User: The target is SpoIIAA-like protein from Comamonas, and the binder is an antibody Fv, with H: for the heavy chain and L: for the light. Residues are numbered sequentially along each chain.
Target sequence: MTCDLQRWPLVRSVYDQAMDLQHYSSQLDNWALWLARKEPFALLRIYRSAAALQHPEGSAPLAKAWLQNTVPRLKGAVMAMATVVPASEYETLKQFPAGKLLGINAELFVEEAEAMDWLTAQMAAYAAQH
Starting design: VH: QVQLTESGPGLVAPSQSLSITCTVSGFSLTDYSVHWVRQPPGKGLEWLVVIVSEGYTNYNSALKSRLSISKDNSKSQVFLKMNSLQTDDTAMYYCARLGASGYWGQGTTLTVSS VL: DIELTQSPATLSVTPGDSVSLSCRASQSVNNRLHWYQQKSHESPRLLIKYASTLMSGIPSRFSGSGSGTDFTLSINSVETEDFGMYFCQQYYDALATFGGGTKLEIK

Modelled complex:
């Protein structure tokens, strides 16, 4: 997994393989670092395999705690979030929209190029409002 | 610059098969999905099929039994096959990058007639 | 499958008129609704992406609005080059679906 901040306010994260619980916890902690900058940002998340979408054993309590602590801080901080997944996983994951769960502008894609184009358009629309 | 170009047989008899090739340039088939869309004369656009960059395919459910799509990434070509042609399959056939890309070929006409 | 219903089927106007074209989806597509123009004997041309984002090189007299199930394409002060067919297209459910089209023609 990699996280690239060189294009801030665009954050790009790539997940190639299943994470163990320690790496999963680290990923959740990254949100605190991004929020601490006090600048709105956009997030591009790329899952390159179905294995990378798997949640490690013991992750559910961490995810619940993270949601309770983090969701109230996302409004006004996240311009938009785009998530890229393997095409075989798309229809299943579309049934569980992250945008509704997190209260943010979010969409699901099967191609990075489409996700980046959508995200660029959302960042431009956000800048026009602010 | 992005280009898509369709080539096909033009005229085909009923019950035969259609084979059309889309040749692309200015982008890699490993980065973008390619769609096939048809338009009967004087009518609207009908989506047929997609092949996603990693090779996953999804078909118009009404036509799925007659369609197949494949590609050759190294030749920059996408292939459409449609079996059991009927006269109402007469249309302009386009290959395109849909969604927010909006790049279309010029189309190739298929006439199904005896 | 998501169905897109466009209305009206035909819209007859004089150059200089302002018009609105409707597209309704059978279920929500969020903002993943695009508008195309097609002139006679040409391939479709993408005008507006994501319901309201104008494509580069498209005149500012074109605008789009809506989200979810109800979408509108507006043309402020129609020009002679604007006559032709207009299609909406969704790309939300990994199957591209097109509306039936609206013909914009000279009165």
């Amino acid at each position: 997994m990699t996280c690239d901040l060189q294009r801030w306010p665009l954050v790009r994260s790539v997940y190639d393989q299943a994470m163990d619980l320690q790496h999963y916890s680290s990923q959740l902690d990254n949100w605190a670092l991004w929020l601490a900058r006090k600048e709105p940002f956009a997030l591009l998340r790329i899952y390159r395999s179905a294995a990378a979408l798997q949640h490690p054993e013991g992750s559910a309590p961490l995810a619940k705690a993270w949601l309770q602590n983090t969701v109230p801080r996302l409004k006004g901080a996240v311009m938009a979030m785009a998530t890229v997944v393997p095409a075989s996983e798309y229809e299943t994951l579309k049934q569980f929209p992250a945008g509704k769960l997190l209260g943010i502008n979010a969409e699901l894609f099967v191609e990075e190029a489409e996700a980046m184009d959508w995200l660029t358009a959302q960042m431009a629309a956000y800048a026009a409002q602010h | 610059q992005v280009q898509l170009t369709e080539s096909g047989p033009g005229l085909v008899a009923p019950s035969q098969s259609l084979s059309i090739t889309c040749t692309v340039s200015g982008f890699s088939l490993t980065d973008y999905s390619v769609h096939w869309v048809r338009q009967p004369p004087g009518k609207g656009l009908e989506w047929l099929v997609v092949i996603v960059s990693e090779g996953y395919t999804n078909y118009n459910s009404a036509l799925k039994s007659r369609l197949s799509i494949s590609k050759d990434n190294s030749k920059s070509q996408v292939f459409l096959k449609m079996n059991s042609l009927q006269t109402d399959d007469t249309a302009m056939y386009y290959c395109a990058r849909l969604g927010a890309s909006g790049y279309w070929g010029q189309g190739t006409t298929l006439t199904v007639s005896s | 499958d998501i169905e897109l219903t466009q209305s009206p089927a035909t819209l007859s106007v004089t150059p200089g008129d302002s018009v609105s074209l409707s597209c309704r989806a059978s279920q929500s597509v969020n903002n993943r609704l695009h508008w195309y123009q097609q002139k006679s004997h040409e391939s479709p041309r993408l005008l507006i992406k994501y319901a309201s984002t104008l494509m580069s090189g498209i005149p500012s007299r074109f605008s789009g609005s809506g989200s979810g199930t109800d979408f509108t394409l507006s043309i402020n002060s129609v020009e002679t080059e604007d006559f032709g067919m207009y299609f909406c297209q969704q790309y939300y459910d990994a199957l591209a679906t097109f509306g039936g089209g609206t013909k914009l023609e000279i009165k």
Every structure and outcome discussed here is a model's prediction; none has been measured in the lab. Take L:N31E with L:Y50P first. In the starting design, L:Asn31 in CDR-L1 hydrogen-bonds to target Trp118. L:Tyr50 in CDR-L2 packs on Asp117, Trp118 and Ala121, and hydrogen-bonds to Asp117 and to the backbone of Trp118. Better binder, worse binder, or equivalent?

Model: Worse binder, and by a large predicted margin, so the starting design remains the current lead. The model no longer places this variant confidently, which leaves no new contacts to interpret. A likely factor is that proline has neither the ring nor the hydroxyl of Tyr, while Glu brings negative charge near Asp117. The pair can't be separated here.

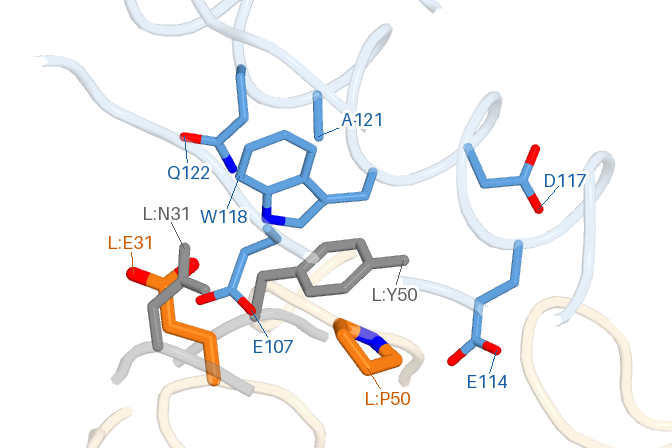
L:Y50P and L:N31E, with the old side chains in gray, the new ones in orange and target residues in blue, including Glu114, Asp117, Trp118 and Ala121. In every panel, a dashed line is a polar contact in that particular model; the text follows the consensus of the predictions, so the two can differ.

User: Next is H:S33P alone. H:Ser33, in CDR-H1, makes two hydrogen bonds to target Glu111, one from its backbone and one from its side chain. Could you give me your best estimate of whether H:S33P strengthens, weakens or preserves binding to the target?

Model: Weakens, by this estimate, and severely. The lead is unchanged. Again the predicted placement is too uncertain to read contacts from. Proline has no side-chain hydroxyl and no backbone N–H, so it probably cannot replace what Ser offers Glu111. This substitution was alone, so the predicted loss belongs to it.

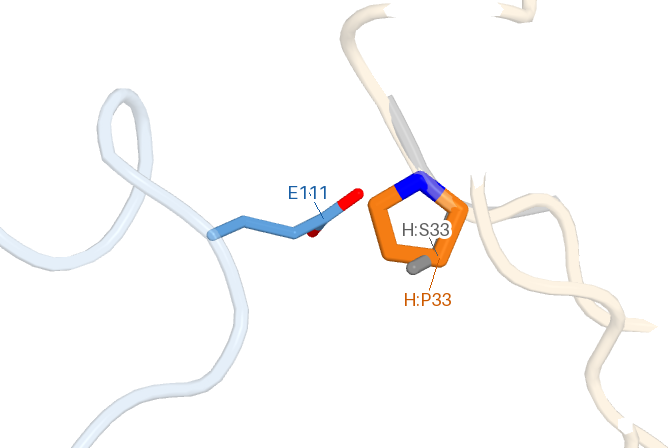
H:S33P, with the variant laid onto the earlier design's pose beside target Glu111.

User: Quick q: does H:Y32P with L:D93S make the binder bind the target better? H:Tyr32, in CDR-H1, packs on target Ala113. L:Asp93, in CDR-L3, only grazes Tyr90, Glu91 and Lys94.

Model: No, it is predicted to bind worse, so neither substitution is kept. H:Pro32 has only a marginal contact with Glu111, and L:Ser93 grazes the same three residues as Asp did. L:Arg32 gains a salt bridge with Glu114, but H:Ala100 loses its backbone hydrogen bond to Glu114, L:Tyr50 its packing on Ala121, and L:Ala94 its packing on Tyr90. Losing the aromatic ring at H:32 may matter most, though the pair leaves that open.

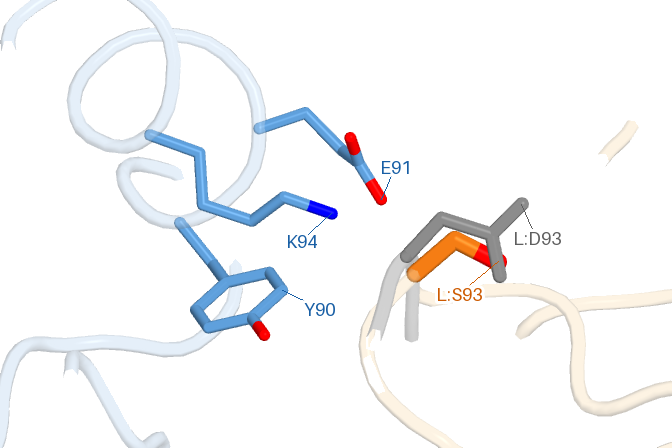
L:D93S in CDR-L3, near target Tyr90, Glu91 and Lys94.

User: Now L:Y91N. L:Tyr91 is in CDR-L3 but has no steady contact with the target. Better binder, worse binder, or equivalent?

Model: Better binder, as predicted, and L:Y91N is carried into the current lead. L:Asn91 hydrogen-bonds to target Glu114, and L:Arg32 now forms a salt bridge with that same residue. In exchange, H:Ala100 loses its backbone hydrogen bond to Glu114, and L:Arg32 its hydrogen bond to Tyr90. A small polar amide probably suits the acidic Glu114 better than an idle Tyr.

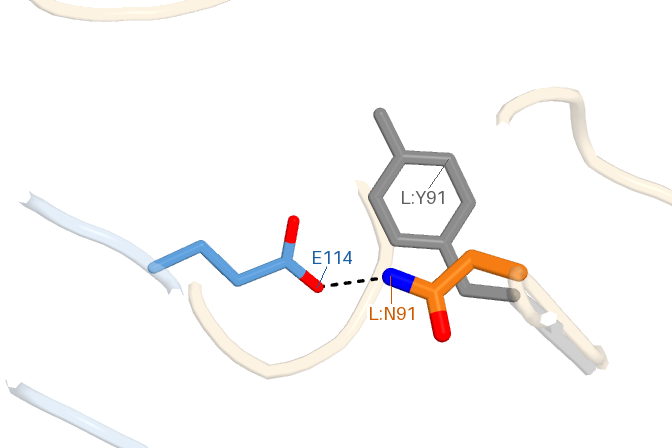
L:Y91N in CDR-L3, beside target Glu114.

User: From that lead, consider a four-part variant: H:S53E, H:E54D, L:S52N and L:Y92K. H:Ser53, in CDR-H2, hydrogen-bonds to Glu111 through both backbone and side chain. Its neighbor H:Glu54 hydrogen-bonds to the backbone of Ala87. L:Ser52, in CDR-L2, has no steady contact. L:Tyr92, in CDR-L3, makes a backbone hydrogen bond to Tyr90 and packs on Lys94. What is your best estimate: does this strengthen, weaken or preserve binding?

Model: It weakens binding greatly, by this estimate, and all four are dropped. H:Glu53 sits close to target Glu111, H:Asp54 keeps only a slight contact with Ala87, and L:Asn52 is as idle as Ser was. L:Lys92 keeps the backbone hydrogen bond to Tyr90 and gains a salt bridge with Glu107, but no longer packs on Lys94. Repulsion between two negative charges at H:53 is a plausible cause, though not an isolated one.

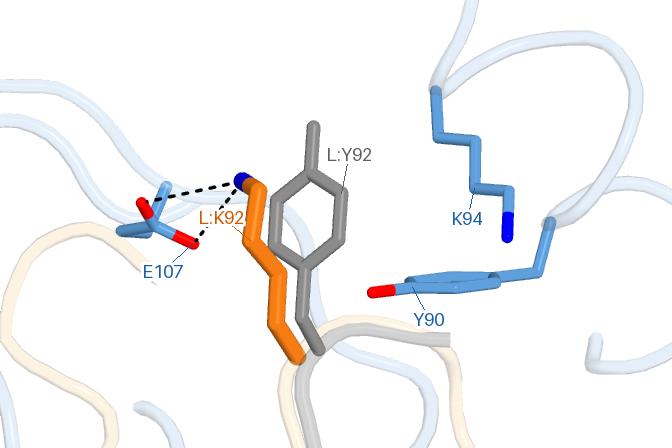
L:Y92K in CDR-L3, with target Tyr90, Lys94 and Glu107.

User: Quick q: does H:A100P with L:D93S make the binder bind better? H:Ala100, in CDR-H3, has just a marginal contact with Asp117 in the current lead, and L:Asp93 still grazes Tyr90, Glu91 and Lys94.

Model: Yes, predicted binding goes up, and both substitutions join the lead. H:Pro100 packs on Glu114, while L:Ser93 touches its neighbors as lightly as Asp did. L:Arg32 regains its hydrogen bond to Tyr90, and L:Ala94 moves its packing from Tyr90 to Glu91, adding a backbone hydrogen bond there. The bulkier proline may help by filling space beside Glu114. L:D93S was also in a losing pair earlier, so its own effect is unresolved.

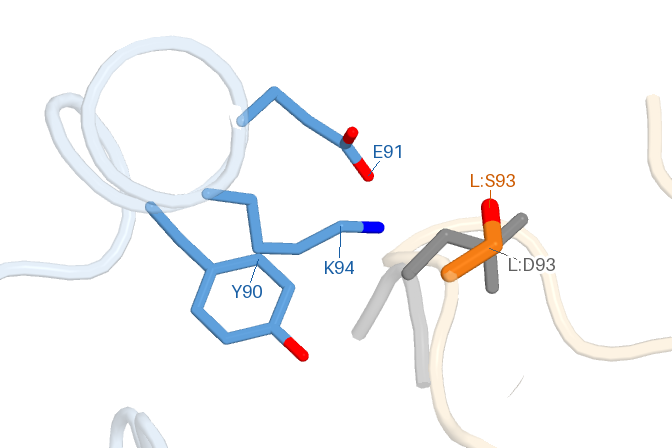
L:D93S in CDR-L3, near target Tyr90, Glu91 and Lys94.

User: Next come H:E54D, H:G99S, L:A94L and L:L95R together. H:Glu54 packs on Ala87 and hydrogen-bonds to its backbone. H:Gly99, in CDR-H3, has no steady contact. In CDR-L3, L:Ala94 packs on Glu91 with a backbone hydrogen bond to it, and L:Leu95 just grazes Glu91. Better binder, worse binder, or equivalent?

Model: Better binder, by prediction, and all four are carried forward. H:Asp54 keeps the hydrogen bond to Ala87 but not the packing. H:Ser99 brushes Glu114, and L:Arg95 still only grazes Glu91. L:Leu94 packs on Tyr90 and Val110 and retains the backbone hydrogen bond to Glu91. Elsewhere, H:Val52 now packs on Val110, and L:Tyr50 regains its contact with Ala121 and its hydrogen bond to the Trp118 backbone. The larger nonpolar side chain at L:94 is a reasonable explanation, but the four were not tested apart.

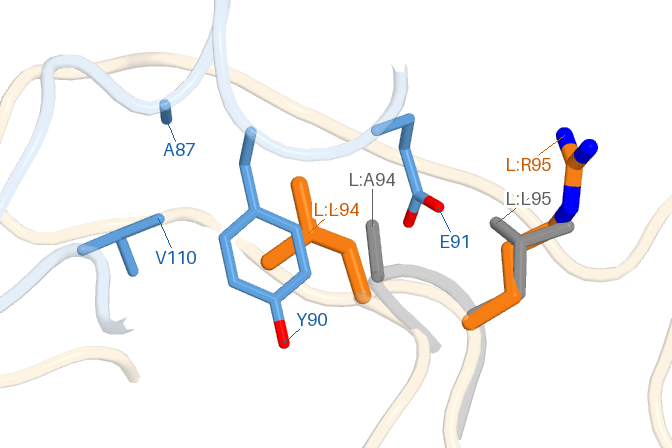
L:A94L and L:L95R in CDR-L3, with target Ala87, Tyr90, Glu91 and Val110.

User: What about H:S99Y with L:R32Q? H:Ser99 barely reaches Glu114. L:Arg32, in CDR-L1, forms salt bridges with Glu107 and Glu114, packs on Glu107 and Phe109, and hydrogen-bonds to the backbone of Leu108. Would you estimate that this strengthens, weakens or preserves binding?

Model: Weakens, by this estimate, and by a wide margin, so the lead stands. The model gives no trustworthy placement, and so no replacement contacts. Gln is polar but uncharged, so it cannot form Arg's salt bridges with the two glutamates. That is the likelier cause, although the new Tyr at H:99 could contribute.

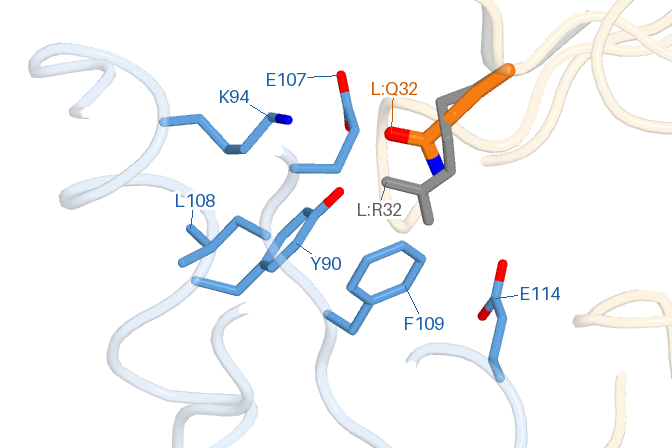
L:R32Q, with the variant laid onto the earlier design's pose near target Glu107, Leu108, Phe109 and Glu114.

User: Quick q: does H:Y32R improve binding? H:Tyr32 packs on Ala113 in the current lead, with Glu111 and Glu114 nearby.

Model: No, it is predicted to bind worse, and Tyr stays. H:Arg32 still packs on Ala113, but H:Ser53 loses both hydrogen bonds to Glu111, and L:Asn31 loses its bond to Trp118. An aromatic ring may simply suit small, nonpolar Ala113 better than a charged chain does. That also fits the earlier pair containing H:Y32P.

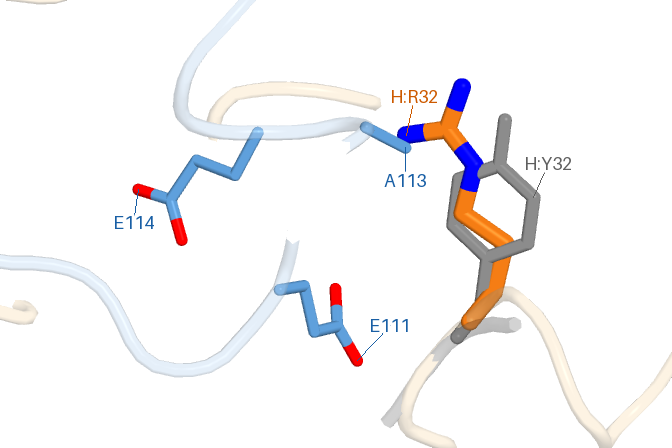
H:Y32R in CDR-H1, with target Glu111, Ala113 and Glu114.

User: Consider H:S53K with L:Y50R. H:Ser53 packs on Glu111 and makes its backbone and side-chain hydrogen bonds there. L:Tyr50 packs on Asp117, Trp118 and Ala121, with hydrogen bonds to Asp117 and the Trp118 backbone. Better binder, worse binder, or equivalent?

Model: Equivalent, as far as the prediction can tell, so the lead is left as it was. H:Lys53 only skims Val110 and Glu111, while L:Arg50 packs on Asp117 and Trp118 and forms a salt bridge with Asp117. H:Ser99 gains packing on Glu114 and L:Leu94 on Ala87. H:Pro100 shifts from Glu114 to Ala113, and L:Asn30 loses its contacts with Glu107. Placing positive charge near acidic residues may offset the lost hydrogen bonds.

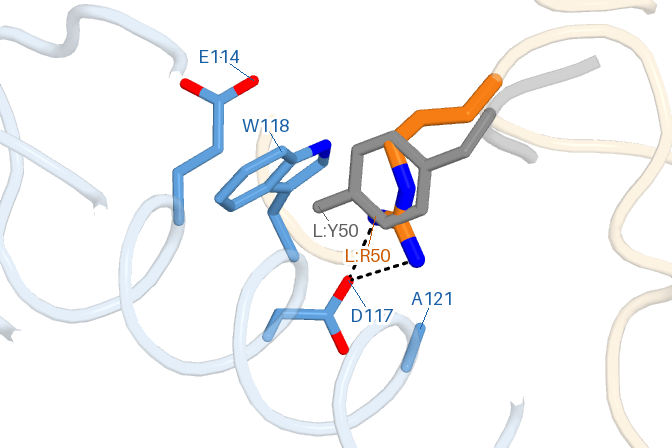
L:Y50R in CDR-L2, with target Glu114, Asp117, Trp118 and Ala121.

User: Now H:V52H, H:Y56Q, H:S99R and L:L94N together. In CDR-H2, H:Val52 packs on Ala87, Val110 and Glu111, and H:Tyr56 on Ala87 and Ser88. H:Ser99 grazes Glu114. L:Leu94 packs on Tyr90 and Val110, with a backbone hydrogen bond to Glu91. Does your best estimate have this strengthening, weakening or preserving binding?

Model: Weakening, by this estimate, and none of the four is adopted. H:His52 and H:Gln56 pack only on Ala87. L:Asn94 keeps Tyr90 and the backbone hydrogen bond but loses Val110. H:Arg99 does gain packing and a salt bridge with Glu114. Polar side chains replacing nonpolar ones around Val110 probably cost more than that salt bridge returns, but the blame can't be divided.

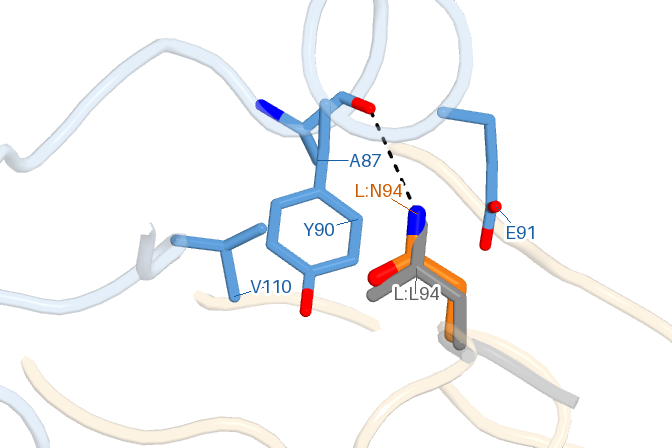
L:L94N in CDR-L3, with target Ala87, Tyr90, Glu91 and Val110.

User: Quick q: does H:S53R with L:L94K bind the target better? H:Ser53 has its packing and two hydrogen bonds on Glu111, and L:Leu94 its packing on Tyr90 and Val110 plus the backbone bond to Glu91.

Model: No, the prediction is worse binding, and the lead holds. H:Arg53 packs on Glu111 without either hydrogen bond. L:Lys94 keeps all of Leu's listed contacts, though L:Ser93 loses a hydrogen bond to Glu91. A charged chain may be a poorer partner for Val110 than Leu is, but the contacts don't show which substitution does the harm.

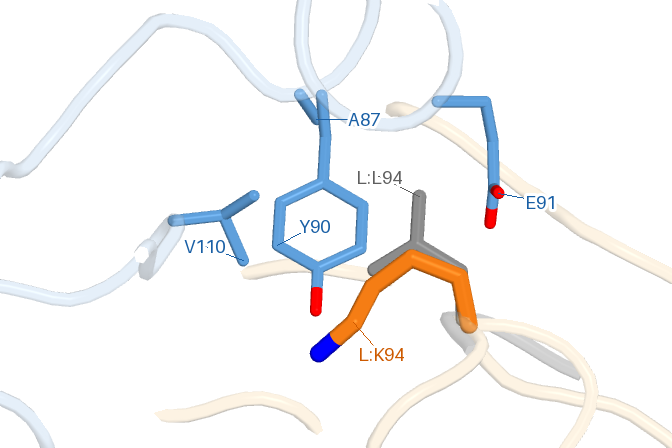
L:L94K in CDR-L3, with target Ala87, Tyr90, Glu91 and Val110.

User: Try L:Y50F alone. L:Tyr50 packs on Asp117, Trp118 and Ala121 and hydrogen-bonds to Asp117 and the Trp118 backbone. Better binder, worse binder, or equivalent?

Model: Equivalent, on this prediction, so Tyr is retained. L:Phe50 still packs on Asp117 and Trp118, but both hydrogen bonds and the Ala121 contact go. L:Lys49 adds packing on Asp117, while H:Ser53 loses its hydrogen bonds to Glu111 and L:Ser93 its bond to Glu91. The retained packing on Asp117 and Trp118 may matter more here than the hydroxyl.

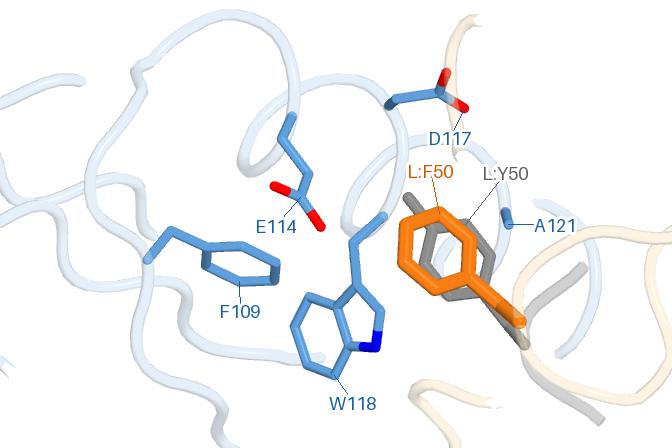
L:Y50F in CDR-L2, with target Phe109, Asp117, Trp118 and Ala121.

User: And H:V52R, H:S53N, H:Y56R and L:K49R together? H:Val52 packs on Ala87, Val110 and Glu111. H:Ser53 packs on and hydrogen-bonds to Glu111. H:Tyr56 packs on Ala87 and Ser88. L:Lys49, a framework residue, forms a salt bridge with Asp117. Would you estimate stronger, weaker or preserved binding?

Model: Much weaker, by this estimate, and all four are rejected. H:Arg52 packs only on Val110, H:Asn53 has no steady contact, H:Arg56 barely meets Pro86 and Ala87, and L:Arg49 just grazes Asp117 and Ala121. H:Asp54 loses its bond to Ala87, L:Asn30 its packing on Glu107, and L:Asn31 its bond to Trp118. L:Leu94 gains only packing on Ala87. Replacing nonpolar and aromatic packing with charged chains is a likely contributor, not a proven one.

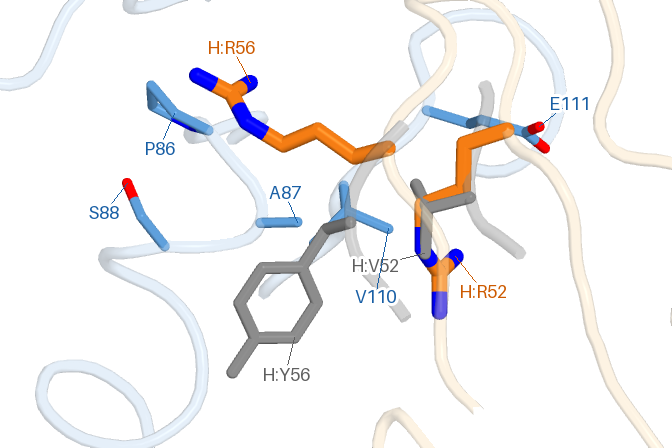
H:V52R and H:Y56R in CDR-H2, with target Pro86, Ala87, Ser88, Val110 and Glu111.

User: Which design finishes as the best, and what does it carry?

Model: The lead that came out of the H:E54D, H:G99S, L:A94L and L:L95R variant. It also holds L:Y91N, H:A100P and L:D93S, and it is predicted to bind far better than the starting design, with a confident modelled interface.
Final design: VH: QVQLTESGPGLVAPSQSLSITCTVSGFSLTDYSVHWVRQPPGKGLEWLVVIVSDGYTNYNSALKSRLSISKDNSKSQVFLKMNSLQTDDTAMYYCARLSPSGYWGQGTTLTVSS VL: DIELTQSPATLSVTPGDSVSLSCRASQSVNNRLHWYQQKSHESPRLLIKYASTLMSGIPSRFSGSGSGTDFTLSINSVETEDFGMYFCQQNYSLRATFGGGTKLEIK

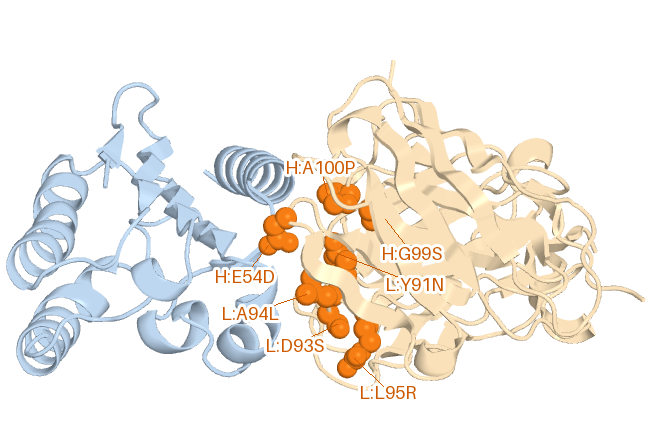
The whole final complex, with the target in pale blue, the binder in pale orange and the side chains that differ from the start as orange spheres.

User: So what does this target want from a binder?

Model: The predictions favor matching an acidic surface with smaller nonpolar patches. At Glu107 and Glu114, they favor a positive charge from L:Arg32, with L:Asn91 adding a hydrogen bond to Glu114. L:Y91N is the one gain pinned to a single substitution. L:Lys49 offers a salt bridge to Asp117.

At Glu111, keep H:Ser33, since proline there is predicted to be very costly. H:Ser53 also suits Glu111, but less strictly: Lys was tolerated in one pair, while Glu, Arg and Asn appeared only in losing combinations. Avoid adding negative charge there.

Around Ala87 and Val110, nonpolar or aromatic packing looks best: H:Val52, H:Tyr56 and L:Leu94. Polar or charged replacements at these positions always came in losing groups, so their separate costs are unknown. H:Tyr32 should stay aromatic against Ala113, as Arg alone was worse.

L:50 needs a side chain that can pack on Asp117 and Trp118. Tyr and Phe are predicted to be equivalent, and Arg was tolerated alongside H:S53K, but proline came with a severe loss. H:Pro100 packs on Glu114 and Asp117 in the final model and is worth keeping, though its benefit was never separated from L:D93S. Finally, a new salt bridge does not guarantee a gain: H:Arg99 and L:Lys92 each made one in variants that still lost.